This site asked a binder to solve two chemical problems at once: pairing with the backbone of an exposed strand, and covering aromatic and aliphatic side chains spread across neighbouring helices and loops. The target was a CMP/dCMP-type deaminase domain-containing protein from leotiomyceta, and the binder was a 92-residue minibinder. Every structure and change in binding described here came from computational prediction, and none was measured.

Target sequence: MSPSQAQKAFAQFTLYTNAESCPMCAAAIRWAGFKEYVYGTSIDSLIRTGWGQIRISSQEVFQQSYDLPSPSRLIAEVLTNETDPYFAWQYDPSAPCPRGCGRPGPGKGCTSRGKD

Starting binder: DPDVDFSMVLAIIRVPLPDDDDDDDDEIIFKADIKVDKDGNVYVQVTIYYLDDDGNETILEIVRFYIPGGDLNLAFQLATFLAILVAREFFN

Folding the sequences together gives this model.
Amino acid sequence: MSPSQAQKAFAQFTLYTNAESCPMCAAAIRWAGFKEYVYGTSIDSLIRTGWGQIRISSQEVFQQSYDLPSPSRLIAEVLTNETDPYFAWQYDPSAPCPRGCGRPGPGKGCTSRGKD
Amino acid sequence: DPDVDFSMVLAIIRVPLPDDDDDDDDEIIFKADIKVDKDGNVYVQVTIYYLDDDGNETILEIVRFYIPGGDLNLAFQLATFLAILVAREFFN
Repeated sequence: MSPSQAQKAFAQFTLYTNAESCPMCAAAIRWAGFKEYVYGTSIDSLIRTGWGQIRISSQEVFQQSYDLPSPSRLIAEVLTNETDPYFAWQYDPSAPCPRGCGRPGPGKGCTSRGKD
Repeated sequence: DPDVDFSMVLAIIRVPLPDDDDDDDDEIIFKADIKVDKDGNVYVQVTIYYLDDDGNETILEIVRFYIPGGDLNLAFQLATFLAILVAREFFN
């Protein structure tokens, strides 16, 4: 399938994400040309929770690429009362990490302890 | 899965497969999960499955991308991109 054929095929696809994609993924979504891109928890909400994010919104990526073929419909902040808690645990010091993971220091999120 | 200690769904790509004019189409689904196994290895799993109009799921393929250093934040940032990559390869 050529890039042009792949872009046309994706125009029938819908992407749902529990959290707003970073600008790298937002660009990939726009180049793929999905029919719809629906996201839950915003980048701003992720930052307030403690997640590191590049402060470039999906709306900005889509606005700056409005003239590319196969425009995508962006639907923001769907069901955030359900998605926001899903991301709150990572930087909550009272929340347990998954088994095999730990926080390497204060204000840090869970990461693998690294086993050989 | 008994070898998975943590799993979080990040992205779902829905691909309708129209076979007539009604609205109850079968679909191919690409689901990207962040997973941590019992040894603490972090990976993004993209599951490709067929979903019929009755809601029955049949797994077609599972693709795993292990994240060096076990960085959950990196896995989180990559999950959607990897789902797109897998979807592109599947239809290639």

In the starting model, the binder's first strand ran along target Thr14, Tyr16 and Asn18. Its helix lay across target Trp51, Phe87, Ile29 and Phe34. Each trial altered the parent sequence, meaning the best design up to that point.

## Trial 1: positions 15 and 41

With p.Val15Ile + p.Asn41Asp, predicted affinity fell. On the binder's first strand, Ile15 packed against target Phe13 just as valine had. On its third strand, residue 41 traded a glancing contact with target Ser112 for one with Lys115. These contacts did not explain the decline, and the parent sequence stayed.

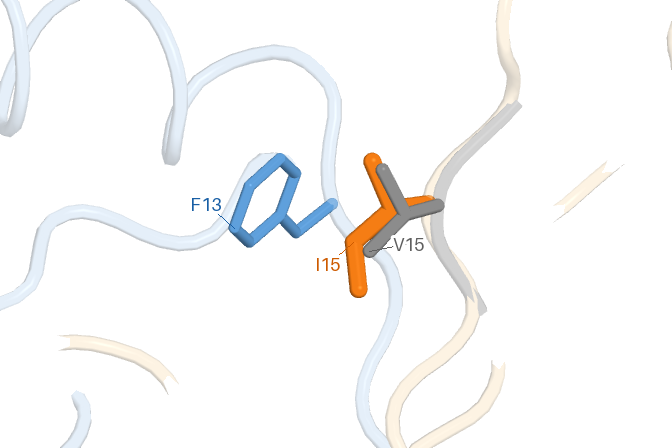
The p.Val15Ile change beside target Phe13, with the old side chain gray, the new one orange and the target blue. Each close-up shows one of several predicted models, with close polar atoms joined by dashes; some don't hold up in repeat predictions, and the text doesn't count them.

## Trial 2: positions 12 and 84

The pair p.Ile12Ser + p.Ile84Lys scored far below the parent sequence and was dropped. Binder Ser12 preserved the backbone hydrogen bond to target Tyr16. In the binder helix, Lys84 still met target Phe34 but left Ala28 and Ile29 for Phe10 and Ala32. A charge in this nonpolar patch was probably costly, although serine's weaker preference for strands may also have mattered.

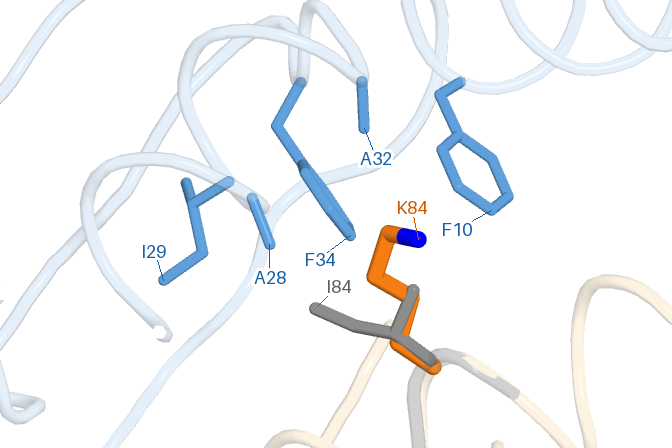
The p.Ile84Lys change among target Phe10, Ala28, Ile29, Ala32 and Phe34.

## Trial 3: position 15

Computed binding went up with p.Val15Ala, which entered the parent sequence. Alanine kept the contact with target Phe13, and neighbouring binder Pro16 now packed against target Gln12 and Phe13. The smaller side chain may have let the strand's end settle closer, outweighing a lost hydrogen bond from binder Gly40 to target Ser112.

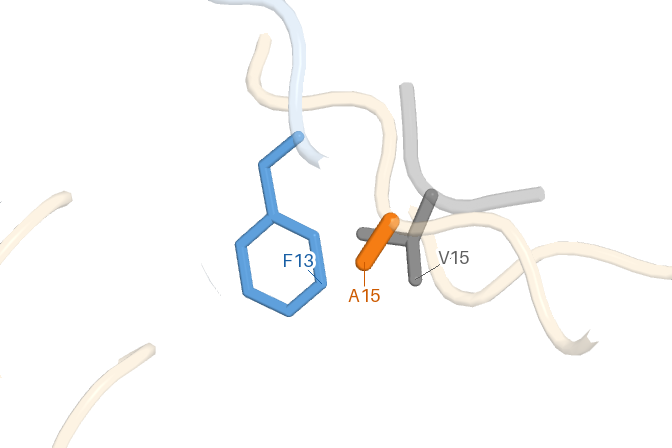
The p.Val15Ala change next to target Phe13.

## Trial 4: positions 13 and 81

After p.Ile13Val + p.Phe81Met, predicted affinity was essentially unchanged, so neither was kept. The shorter binder Val13 held target Phe34 but lost Phe13 and Leu15, while Met81 in the helix took over phenylalanine's contact with target Met24. Both positions remained hydrophobic, which may explain the tolerance.

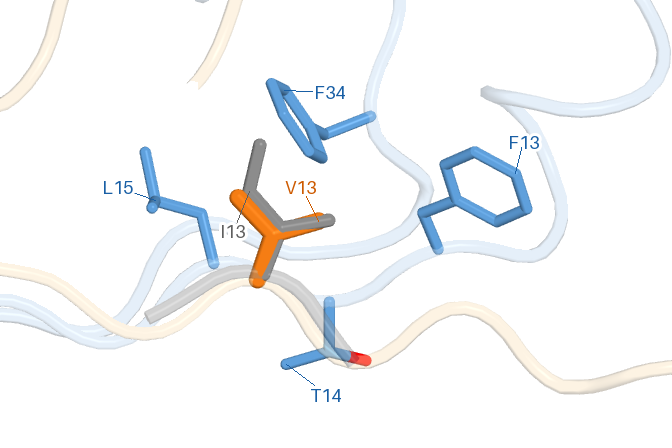
The p.Ile13Val change with target Phe13, Thr14, Leu15 and Phe34.

## Trial 5: positions 16 and 78

The design carrying p.Pro16Val + p.Leu78Glu ranked lower and was set aside. Binder Pro16 had rested on target Gln12 and Phe13, and helix residue Leu78 on target Met24; neither replacement found a lasting partner. The binder shifted, pulling its Phe6 and Met8 off target Trp89, Tyr86 and Phe87. New contacts, including a salt bridge from binder Glu27 to target Lys35, apparently did not compensate.

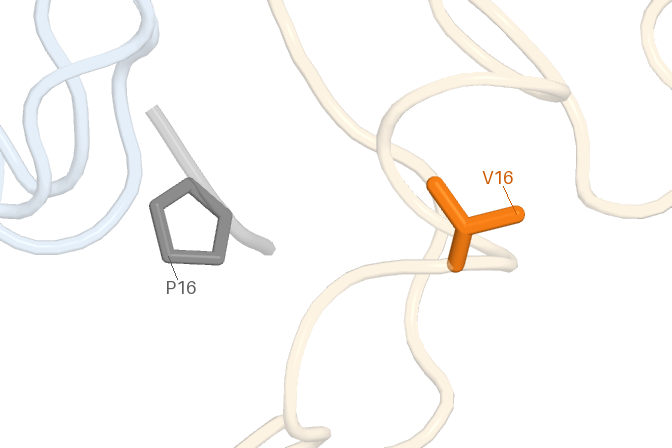
The p.Pro16Val change, with the old binder laid onto the new pose and no target residue near enough to draw.

## Trial 6: position 88

On its own, p.Arg88Met left computed binding about level and was not adopted. This binder helix residue still packed against target Phe10 and added Ala32, while binder Thr80 exchanged target Ile29 for Thr17. Arginine's nonpolar stem may already have supplied much of what methionine offered.

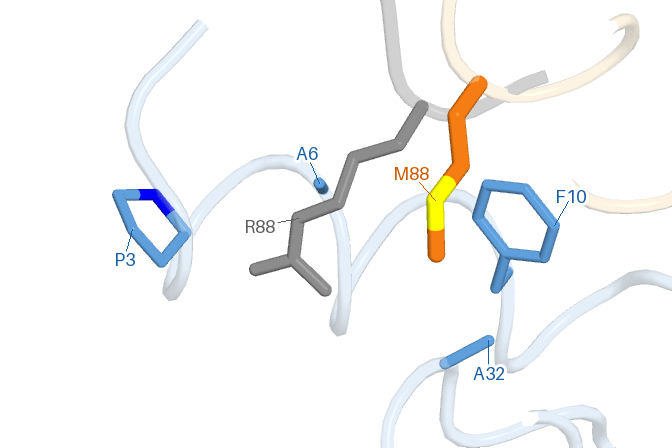
The p.Arg88Met change near target Phe10 and Ala32.

## Trial 7: positions 14 and 77

With p.Arg14Lys + p.Gln77Leu, the design ranked alongside the parent sequence, which was retained. Binder Lys14 preserved both the backbone bond to target Thr14 and the packing on Tyr16. In the helix, Leu77 met target Cys22 as glutamine had, so the extra hydrophobicity found no new partner.

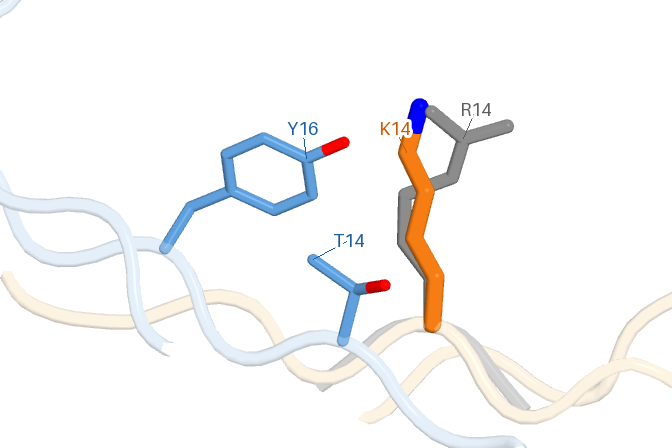
The p.Arg14Lys change beside target Thr14 and Tyr16.

## Trial 8: positions 9 and 72

Predicted affinity rose with p.Val9Ile + p.Leu72Phe, and both were carried forward. Binder Ile9 repeated valine's backbone hydrogen bonds to target Asn18 and Tyr86. Leu72, at the start of the binder helix, had lacked a consistent contact in the parent sequence, whereas Phe72 reached target Trp89, Pro98, Cys101 and Cys110. A broad ring filling this loop-lined pocket was the likelier cause, though it was not tested alone.

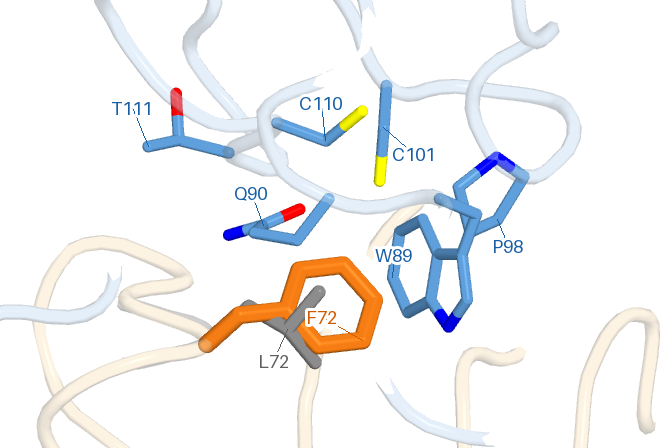
The p.Leu72Phe change with target Trp89, Pro98, Cys101 and Cys110, the old binder laid onto the new pose.

## Trial 9: position 14

The change p.Arg14Gln made no clear difference to computed binding and was not kept. Binder Gln14 maintained the backbone bond to target Thr14 and the packing on Tyr16, adding a hydrogen bond to the latter. Together with the lysine variant, this suggested that backbone pairing mattered more here than charge.

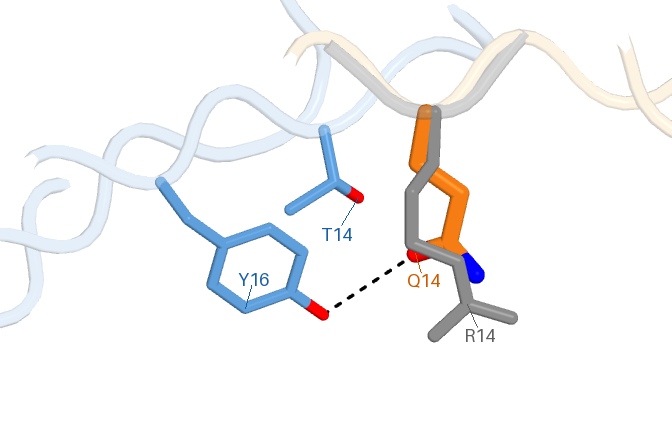
The p.Arg14Gln change alongside target Thr14 and Tyr16.

## Trial 10: positions 5 and 76

The combination p.Asp5Leu + p.Phe76Leu was predicted to destabilize the complex and was discarded. Binder Asp5 had hydrogen-bonded to the backbone of target Arg99, which a leucine side chain cannot do. In the helix, Phe76 had spanned target Ala19, Leu46, Trp51 and Phe87, but Leu76 reached only Trp51. Either loss could have been responsible.

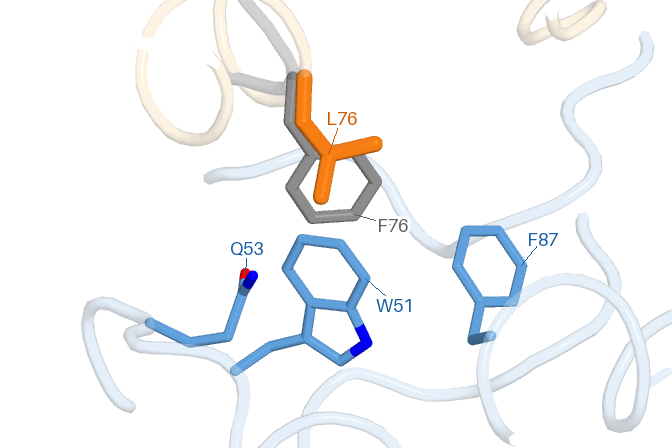
The p.Phe76Leu change with target Trp51, Gln53 and Phe87, the old binder laid onto the new pose.

## Trial 11: position 88

Tried on the updated parent sequence, p.Arg88Met again scored about level, and arginine stayed. Methionine once more added target Ala32 to the Phe10 contact. Elsewhere, binder Asn73 gained a hydrogen bond to target Gly52 while binder Asp5 lost its bond to the target Arg99 backbone.

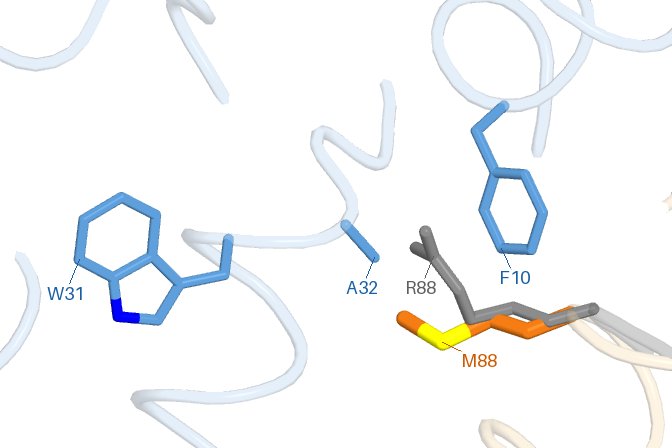
The p.Arg88Met change with target Phe10, Trp31 and Ala32.

## Trial 12: positions 69 and 76

With p.Gly69Ser + p.Phe76Met, the design ranked higher and became the parent sequence. Ser69, in a binder loop, only brushed target Thr111 and Ser112. Binder Met76 gave up target Ala19 but, unlike leucine, held Leu46 and Phe87 as well as Trp51. Binder Phe72 gained target Trp51 and Thr111, and binder Asn73 bonded to the target Gly52 backbone. Methionine's flexible reach may have let the helix seat better, but serine's share could not be separated.

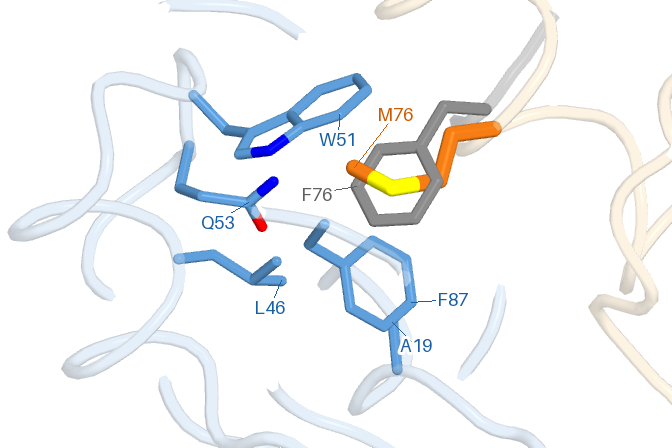
The p.Phe76Met change among target Ala19, Leu46, Trp51 and Phe87.

## Trial 13: positions 9 and 16

Computed binding went down sharply with p.Ile9Ala + p.Pro16Gly, and both were rejected. Binder Ala9 lost the backbone bond to target Asn18 and met Leu79 instead, while Gly16 lost proline's hold on target Gln12 and Phe13. The binder moved, separating its Asp5 from target Arg99 and its Phe6 from target Trp89 and Pro98. Both designs lacking Pro16 had shifted, hinting that its rigid ring helped position the strand, though each carried another change.

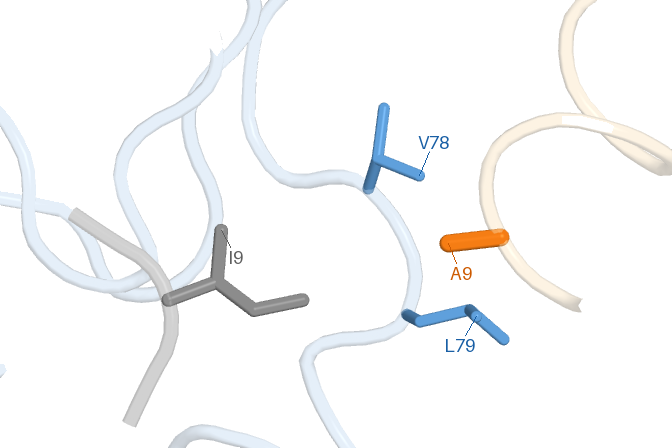
The p.Ile9Ala change near target Val78 and Leu79, the old binder laid onto the new pose.

## Trial 14: positions 6 and 13

The pair p.Phe6Asn + p.Ile13Leu scored below the parent sequence, which stood. Binder Leu13 kept target Leu15 and Phe34 and added Phe13. The small, polar Asn6 lost the ring's packing against target Trp89 and Pro98, and the adjacent salt bridge from binder Asp5 to target Arg99 disappeared. Position 6 therefore seemed the more probable cause.

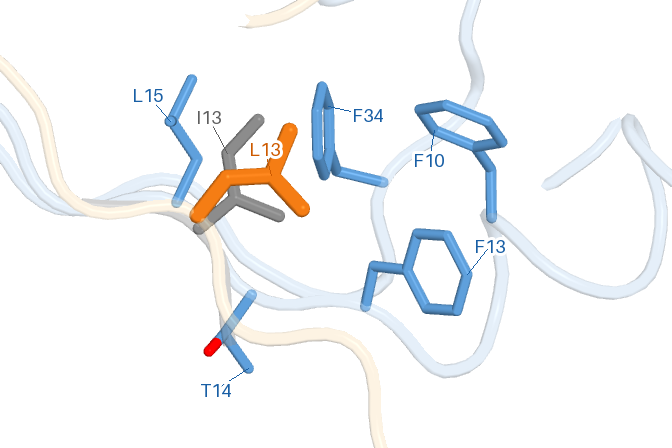
The p.Ile13Leu change with target Phe13, Leu15 and Phe34.

## Trial 15: positions 10 and 72

Predicted affinity fell with p.Leu10Glu + p.Phe72Tyr, so neither was retained. Binder Glu10 kept its backbone bond to target Asn18 but swapped packing on Phe87 for a hydrogen bond to the Ala19 backbone. Binder Tyr72 held target Trp51 and Trp89 yet lost Pro98, Cys101, Cys110 and Thr111. Both changes put polar groups near nonpolar surfaces, where shedding water may have been costly.

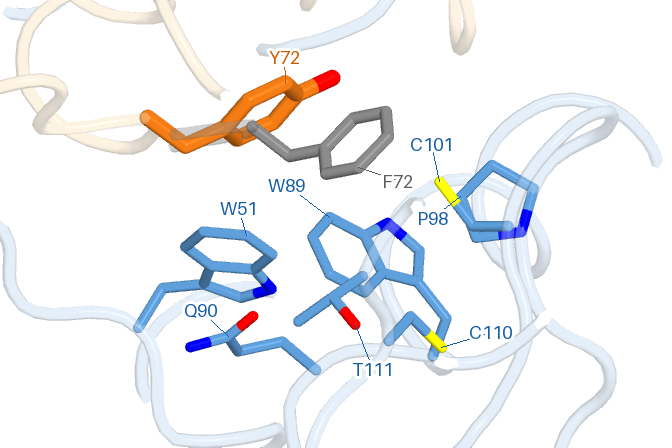
The p.Phe72Tyr change with target Trp51, Trp89, Pro98, Cys101, Cys110 and Thr111.

## Trial 16: positions 13 and 37

The design with p.Ile13Thr + p.Asp37Asn ranked much lower and was dropped. Binder Thr13 lost isoleucine's packing on target Leu15 and Phe34, and binder Pro16 came away from target Gln12 and Phe13. Residue 37, on the binder's second strand, merely grazed target Arg99 before and after. Since the similarly sized valine had been tolerated at 13, threonine's hydroxyl was the main suspect, although the lost charge at 37 could have contributed.

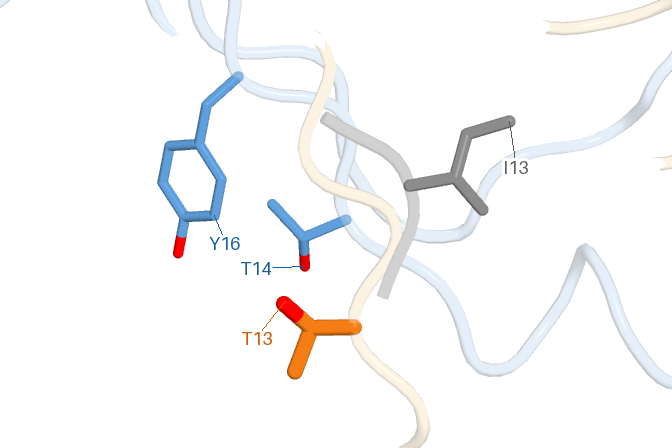
The p.Ile13Thr change near target Thr14 and Tyr16, the old binder laid onto the new pose.

## The resulting design

The best design came from trial 12 and carried p.Val9Ile + p.Val15Ala + p.Gly69Ser + p.Leu72Phe + p.Phe76Met. It scored far above the starting binder, with a confidently predicted interface.

Final binder: DPDVDFSMILAIIRAPLPDDDDDDDDEIIFKADIKVDKDGNVYVQVTIYYLDDDGNETILEIVRFYIPSGDFNLAMQLATFLAILVAREFFN

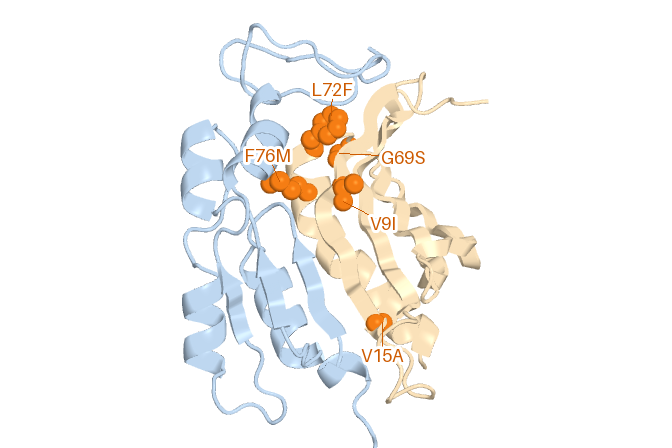
The whole final complex, with the target pale blue, the binder pale orange and side chains that differ from the start as orange spheres.

## What this target wants

The predictions favored a binder strand whose residues 9, 10, 12 and 14 bonded through their backbones to target Asn18, Tyr16 and Thr14. Around target Phe13 and Phe34, they preferred an aliphatic residue at binder position 13, a small alanine at 15 and proline at 16. At the strand's other end, the better designs kept Asp5 against target Arg99, Phe6 against target Trp89 and Pro98, and Leu10 against target Phe87.

On the binder helix, they favored phenylalanine at 72 for the pocket around target Trp89 and Cys110, methionine at 76 to span target Leu46, Trp51 and Phe87, and isoleucine at 84 for target Ala28, Ile29 and Phe34. Binder positions 14, 77, 81 and 88 tolerated the replacements tried.

Designs ranked lower when they lost Pro16 or put polar or charged groups at binder positions 6, 10, 13, 72, 78 or 84. Those changes all came in pairs, so the overall preference for keeping nonpolar surfaces covered was better supported than the verdict on any single residue.